# Varying a minibinder against bleomycin resistance protein

The starting design was an 82-residue minibinder, modelled with one of its strands lying along a strand and loop of bleomycin resistance protein from Alphaproteobacteria. All structures and binding effects described here were computed, not measured.

Target sequence: MTEHYSVHPVLPVTDMQRSLAFWSKLGFALDFADASPPEAASYAGVSRGDLVLHLQTFTDEQRGYTQTMALRIETDSVDQLYAEWESLGFITAPLEEKPWGNYEFGFYDPDNTPFFFYRETR

Starting binder sequence: GYTLTIVAEIKDEDITLPVKLNGKDFIFVLRTKGKSTEELLQMLRKKFGYLAPRINDLSPEEKEEVLASILAVFREALAEAR

In silico complex, binder last:
Amino acid sequence: MTEHYSVHPVLPVTDMQRSLAFWSKLGFALDFADASPPEAASYAGVSRGDLVLHLQTFTDEQRGYTQTMALRIETDSVDQLYAEWESLGFITAPLEEKPWGNYEFGFYDPDNTPFFFYRETR
Amino acid sequence: GYTLTIVAEIKDEDITLPVKLNGKDFIFVLRTKGKSTEELLQMLRKKFGYLAPRINDLSPEEKEEVLASILAVFREALAEAR
Repeated sequence: MTEHYSVHPVLPVTDMQRSLAFWSKLGFALDFADASPPEAASYAGVSRGDLVLHLQTFTDEQRGYTQTMALRIETDSVDQLYAEWESLGFITAPLEEKPWGNYEFGFYDPDNTPFFFYRETR
Repeated sequence: GYTLTIVAEIKDEDITLPVKLNGKDFIFVLRTKGKSTEELLQMLRKKFGYLAPRINDLSPEEKEEVLASILAVFREALAEAR
């Protein structure tokens, strides 16, 4: 492999305290914030392993119609994550094999950004 | 000019750096276990790079001075932690 890239999605956030609490429950840790305490931040970063998410608050003007994106996160840790997270009550698409060859589960973050964690069926 | 206050807080193997720059607060958190000093300095430089475009009241030269100060305080805190 001759090239390496990293992607740090910037997720839209309406309530930083709520978003930080959500990701903390999912085992993400704070990396940086542009305020102290971090719950007052307009921009912050959280991570778990090599998965890095940035969180940015939007003003009312910025929350006009925007394109909704989804995050598809490929990982060999799908079973581990599902086992850790299923009792927390936020998963809306239970773990299952899809007819197109993915083994995945899904949920929405507190601001309705869809997340799918998956691997290829073995 | 600018005003800058940097505090290092050491808890277990984590170093938290609250920074106040021109009245605005920033926080950097570095988990130091298993990482060399040079790795951690590069990680901190990278974290500052995420915030630098959002700092609109400093010149690029002033941002470099702020970064150098943050790295210096972190280096001292890391030496104390180890």

On the binder's third strand, D25, I27 and V29 made backbone hydrogen bonds with target A35, A33 and D31, respectively. Between them, F26 rested against target D34 and F28 against target F32, while R31 formed a salt bridge with target D31.

The binder's first helix supplied the rest of the interface. Its K47 also paired with target D31, Y50 met target H8, F32 and H54, L51 touched target F32 and Y43, and R54 reached target Y43 and Q56.

Each round applied one or more swaps to the best design so far, called the parent, and compared the variant with it. Swaps always refer to binder residues.

## Round 1: F28M+L51R

With F28M+L51R, the modelled interaction got far weaker. In the parent, binder F28 on the strand and L51 on the helix both leaned against target F32. The variant could not be placed reliably, so its contacts were unknown. Removing a ring and adding a charge beside this hydrophobic patch may have disrupted it, though neither swap could be singled out. Both were discarded.

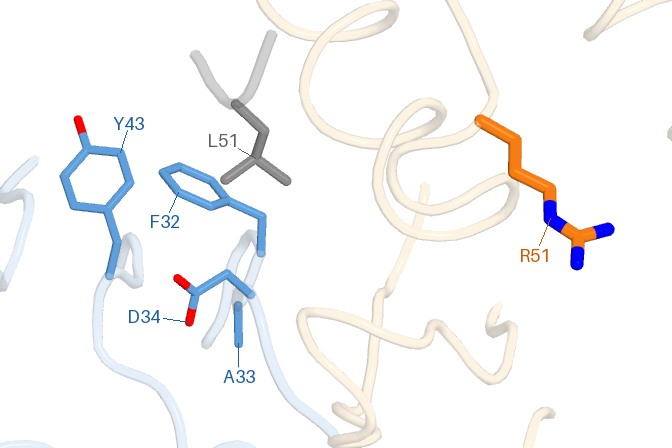
L51R, with the variant laid onto the parent's pose, showing the old side chain in gray, the new one in orange and target F32, A33, D34 and Y43 in blue. Each close-up shows one of several predicted models, with close polar atoms joined by dashes; some don't hold up in repeat predictions, and the text doesn't count them.

## Round 2: I70L

The I70L variant scored about level with the parent. Position 70, on the binder's second helix, made no lasting contact with the target as isoleucine or leucine. Moving a branch on this hydrophobic side chain had no evident benefit, and the starting design remained the parent.

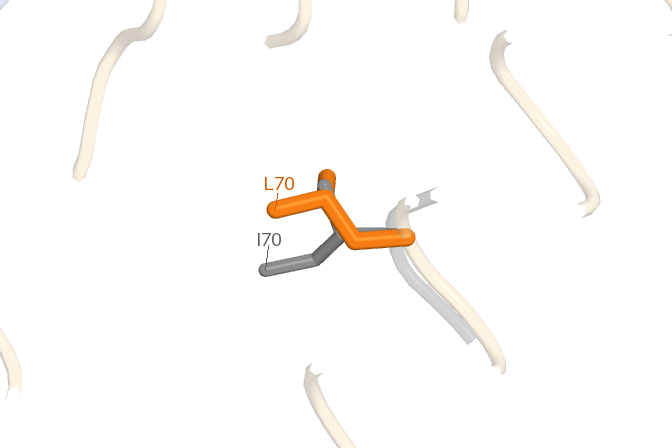
I70L, with no target residue near enough to be drawn.

## Round 3: K47R

K47R made the modelled interaction far stronger. Lysine on the first helix had offered only a salt bridge to target D31. Arginine kept it, added a hydrogen bond to that residue's backbone, and lay against target D31 and F32.

Arginine ends in a broad, flat group with several hydrogen-bond donors, which probably let it engage the acid, the backbone and the neighboring ring together. Although binder Y50 lost its close packing with target H8, the variant became the parent.

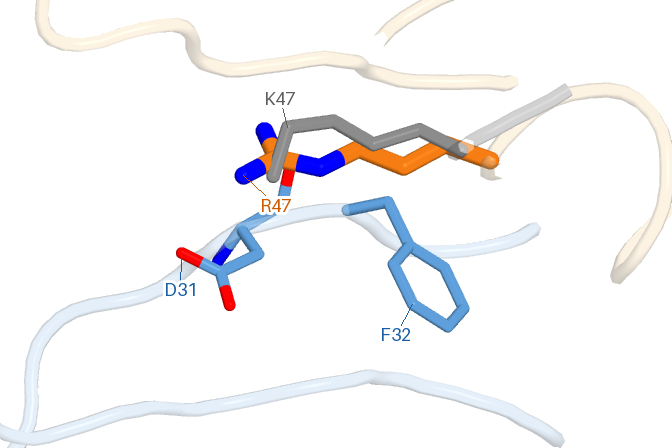
K47R beside target D31 and F32.

## Round 4: I70L

Repeated on the parent carrying R47, I70L left the modelled interaction essentially unchanged. The position again had no steady partner on the target. Binder I27 lost its contact with target A35, at no apparent cost, and the swap was not kept.

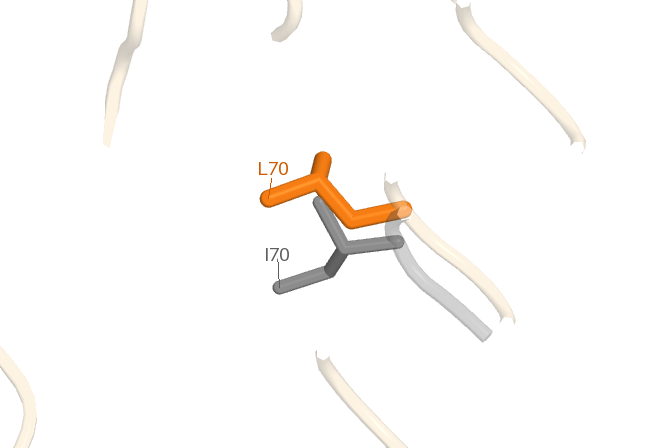
I70L in close-up, with no target residue within drawing range.

## Round 5: P18F

P18F outperformed the parent in silico. Proline on the binder's second strand had made no stable target contact, whereas phenylalanine just grazed target S36. Binder I27 also regained a contact with target P38 that had been present in the starting design.

These small changes hardly explained the gain. Proline lacks a backbone NH and often fits poorly in a sheet, so replacing it may have steadied the binder's own fold. F18 was carried forward.

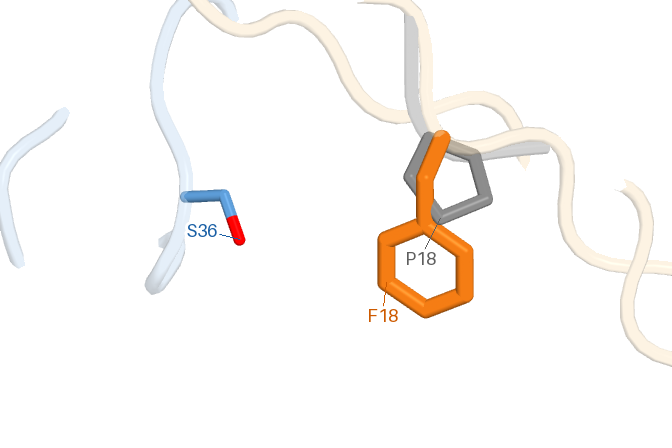
P18F near target S36.

## Round 6: D25P+R47A

The D25P+R47A variant scored far below the parent. Proline preserved the contacts of binder D25 with target A35 and S36, including the backbone hydrogen bond. Alanine at 47, however, gave up every interaction with target D31 and only brushed target F32. This pointed to the missing arginine as the likelier cause, although proline could also have strained the strand. The parent was retained.

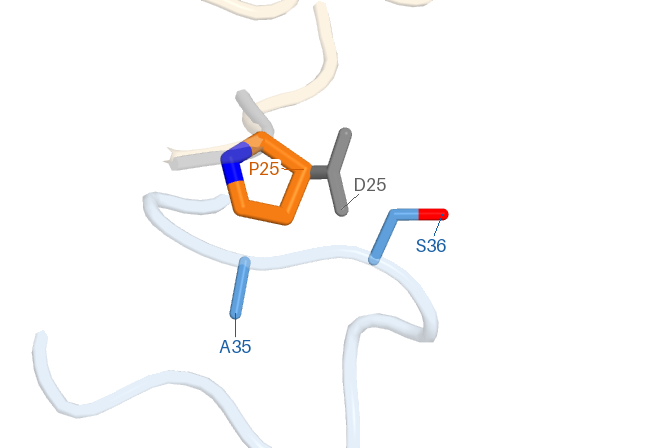
D25P alongside target A35 and S36.

## Round 7: D25M+Y50H

Together, D25M+Y50H underperformed in silico by a wide margin. Binder M25 kept the backbone hydrogen bond to target A35 and still touched target S36, but no longer nestled against A35. Binder H50 reproduced the tyrosine's hydrogen bond to target H8 and its contacts with target F32 and H54. So little changed that the contacts did not account for the drop. Neither swap was kept.

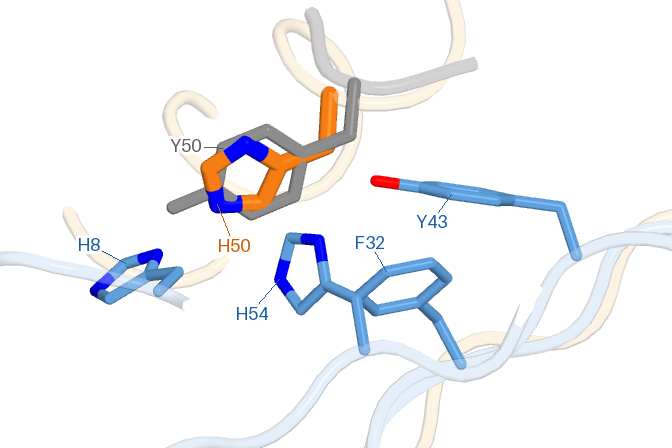
Y50H among target H8, F32, Y43 and H54.

## Round 8: D14E+F26Y

With D14E+F26Y, the modelled interaction got stronger. Position 14 on the binder's second strand had no steady target contact before or after, and Y26 rested on target D34 as phenylalanine had. The new contact appeared nearby, where binder K24 formed a hydrogen bond to the backbone of target D34.

Tyrosine retains the ring and adds a hydroxyl, which may have suited this polar loop, but the gain could not be assigned to either swap. Both entered the parent, joining F18 and R47.

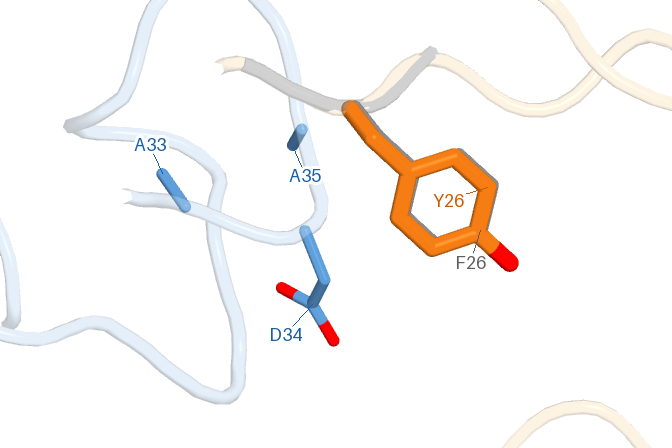
F26Y next to target A33, D34 and A35.

## Round 9: R54K

R54K made no appreciable difference in silico. Like arginine, lysine on the first helix lay along target Y43 and hydrogen-bonded to target Q56, suggesting that either long chain with a donor at its tip could serve. Binder Y50 and L51 picked up contacts with target Y43 without a predicted benefit. R54 stayed.

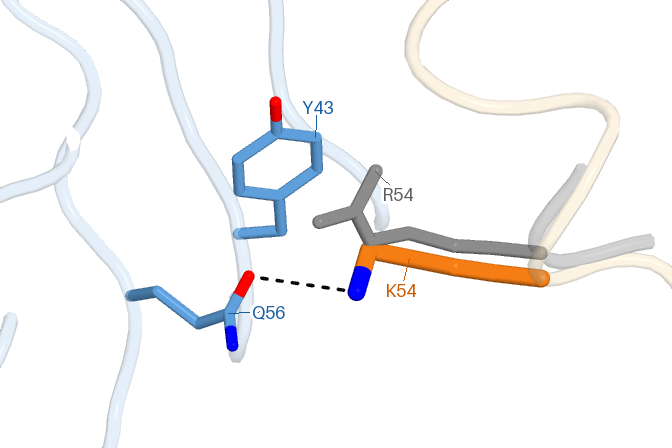
R54K with target Y43 and Q56.

## Round 10: Y50F

The Y50F variant scored on a par with the parent. Removing the hydroxyl eliminated the hydrogen bond to target H8, while the ring remained against target F32 and H54. That bond therefore seemed to contribute little, perhaps because water could satisfy the same groups. The parent kept its tyrosine.

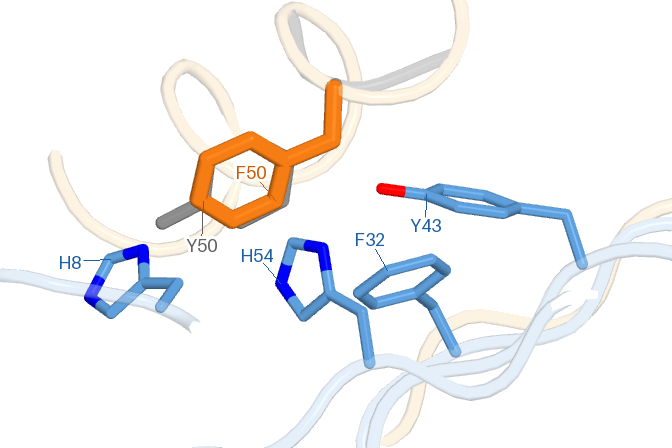
Y50F facing target H8, F32, Y43 and H54.

## Round 11: Y50H

On its own, Y50H neither strengthened nor weakened the modelled interaction noticeably. Histidine maintained the contacts with target F32 and H54, this time without the hydrogen bond to target H8, and was not adopted.

This shifted suspicion for the loss in round 7 toward D25M or the combination. The parent had changed in between, so the comparison was only suggestive.

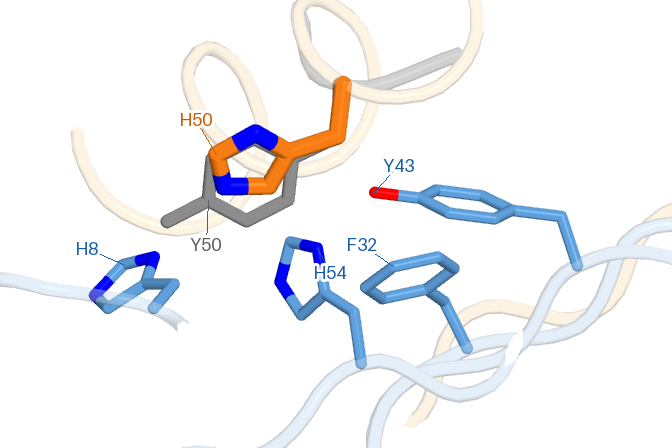
Y50H with target H8, F32, Y43 and H54 around it.

## Round 12: L51I

L51I performed much like the parent in silico. Leucine and isoleucine both touched target F32 from the first helix. Their shared size and hydrophobic character apparently mattered more than where the chain branched, and L51 remained in place.

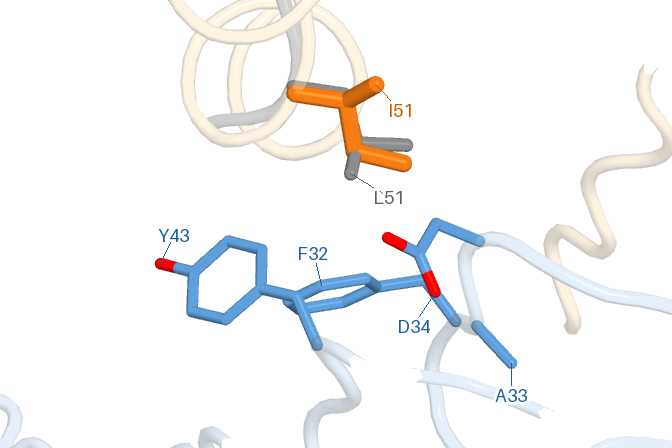
L51I near target F32, A33, D34 and Y43.

## Round 13: Y50W

After Y50W, the modelled interaction was about as strong as before. Tryptophan replaced the hydrogen bond to target H8 with a packing contact and still met target F32 and H54, while binder L51 gained contact with target Y43. The parent was unchanged. Every aromatic residue tried alone at 50 had behaved similarly, suggesting room for rings of different sizes.

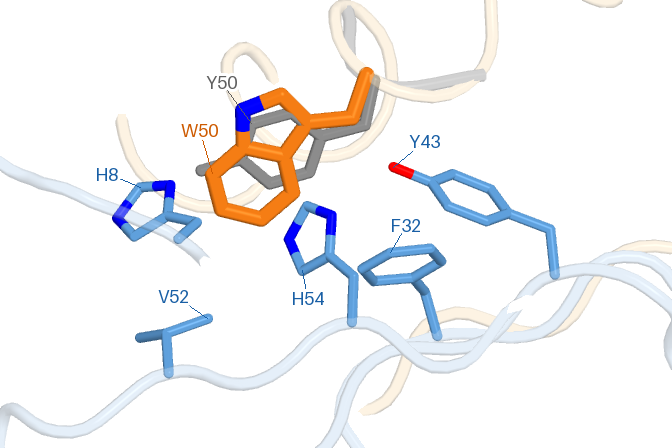
Y50W amid target H8, F32, Y43, V52 and H54.

## Round 14: I27R+R47S

The I27R+R47S variant scored below the parent. Binder R27 retained the backbone bond to target A33 and the contact with target P38, but traded packing against target A35 and S36 for a hydrogen bond to S36. Binder S47 still touched target F32 but lost target D31 entirely, as might be expected of a short, neutral side chain.

Elsewhere, binder R31 gained contact with target A29, and binder D25 lost its packing with target A35. Either swap could have contributed to the decline, and both were dropped.

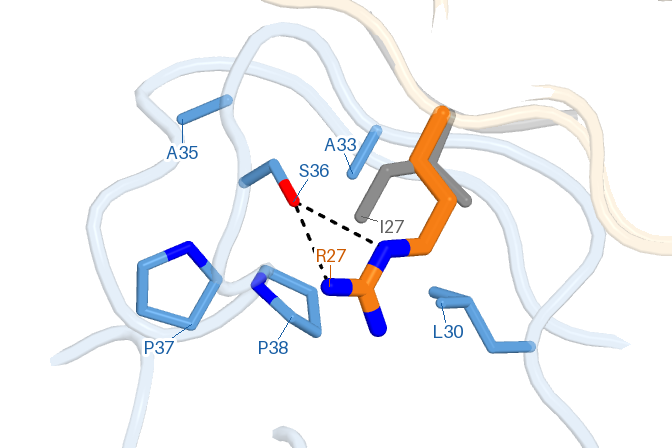
I27R beside target L30, A33, A35, S36, P37 and P38.

## Round 15: D25T

D25T roughly matched the parent in silico. Threonine held the backbone bond to target A35 and the contact with target S36. Packing against A35 disappeared, as did the hydrogen bond from binder K24 to target D34, so neither looked essential.

Methionine at 25 had lost the same packing, which made that loss a poor explanation for round 7. Threonine's compact shape and preference for strands may have helped it fit. The parent kept D25.

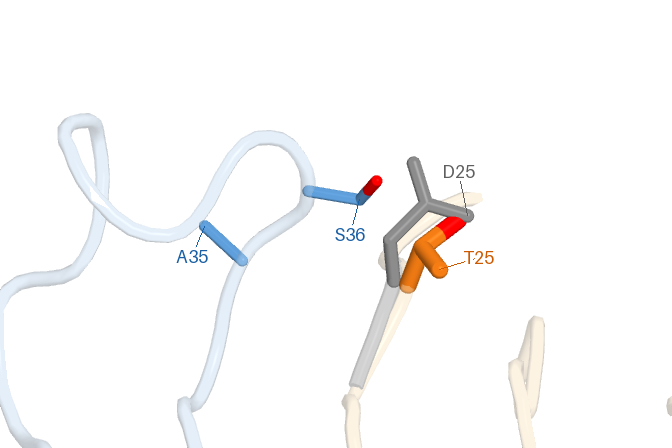
D25T next to target A35 and S36.

## Round 16: V29M+R54M

V29M+R54M made the modelled interaction much weaker. Binder M29 preserved the backbone bond to target D31 and the contact with target L30, but lacked valine's snug fit against D31. Binder M54 lost target Y43 and only skimmed target Q56, having no side-chain donor for a hydrogen bond. The cost could have arisen on the strand, the helix or both, and the variant was set aside.

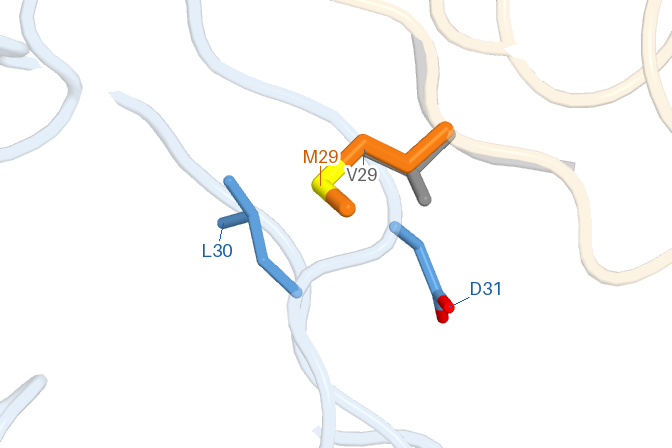
V29M alongside target L30 and D31.

## Round 17: I27K

I27K underperformed the parent in silico. The backbone bond to target A33 survived, but lysine touched target L30 instead of the loop residues A35, S36 and P38. Binder K24 also lost its hydrogen bond to target D34, and binder D25 its packing with target A35.

Isoleucine's compact hydrophobic shape probably seated this end of the strand against the loop better than a long, charged chain could. I27 was retained.

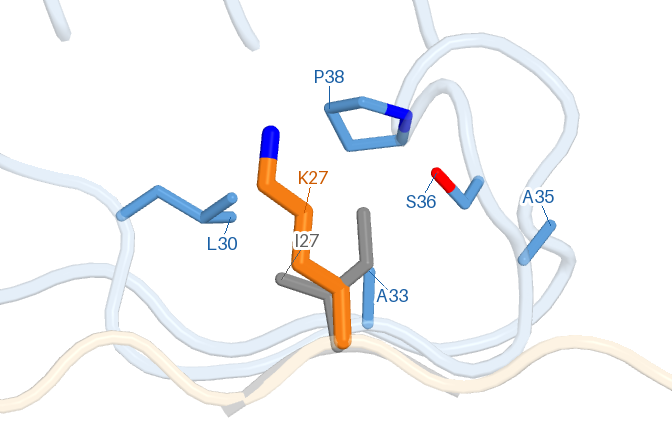
I27K among target L30, A33, A35, S36 and P38.

## Round 18: Y26N+R54L

With Y26N+R54L, the modelled interaction got weaker. Where the tyrosine ring had rested on target D34, binder N26 made only glancing contact with target A33, D34 and A35, and binder K24 lost its packing with D34. Binder L54 still met target Y43 but could not hydrogen-bond to target Q56.

An added contact between binder L51 and target Y43 did not compensate. The missing ring and the missing donor were both plausible causes, and neither swap was kept.

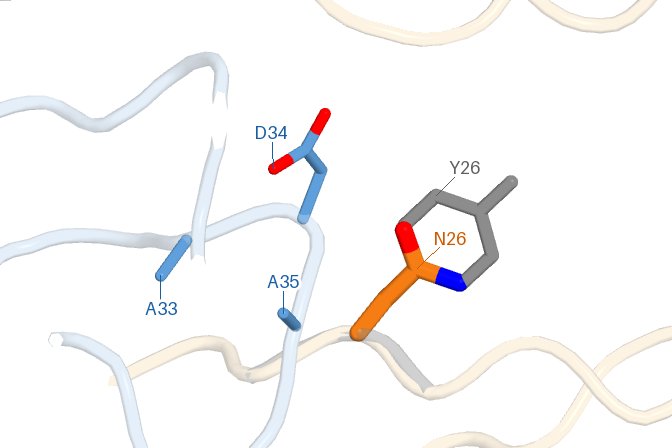
Y26N near target A33, D34 and A35.

## The final design: D14E+P18F+F26Y+K47R

The best design in the series was the parent established in round 8. It carried D14E+P18F+F26Y+K47R and scored far above the starting design, with a confidently predicted interface. In that model, binder K24 also formed a salt bridge with target D34.

Final binder sequence: GYTLTIVAEIKDEEITLFVKLNGKDYIFVLRTKGKSTEELLQMLRKRFGYLAPRINDLSPEEKEEVLASILAVFREALAEAR

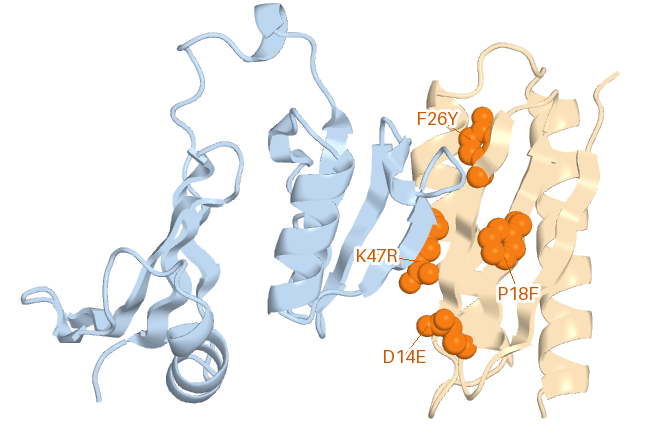
The whole final complex, with the target in pale blue, the binder in pale orange and the side chains that differ from the start as orange spheres.

## What this target wants from a binder

The predictions favored a binder strand whose positions 25, 27 and 29 paired with the backbone of target A35, A33 and D31. Along it, they supported aspartate or threonine at 25, a ring at 26 and isoleucine at 27. The best design also retained F28 against target F32, V29 against target L30, and R31 paired with target D31, although their individual contributions were not isolated. On the second strand, phenylalanine was preferred to proline at 18, while E14 and Y26 were supported only as a pair.

On the helix, the clearest predicted preference was arginine at 47, engaging both target D31 and F32. Its neighbors allowed more choice: any aromatic ring at 50, leucine or isoleucine at 51, and arginine or lysine at 54 to reach target Y43 and Q56.

The predictions argued against lysine at 27. With less certainty, because the swaps came in pairs, they also disfavored short side chains at 47, arginine at 27 or 51, asparagine at 26, nonpolar residues at 54, proline at 25, and methionine at 25, 28 or 29.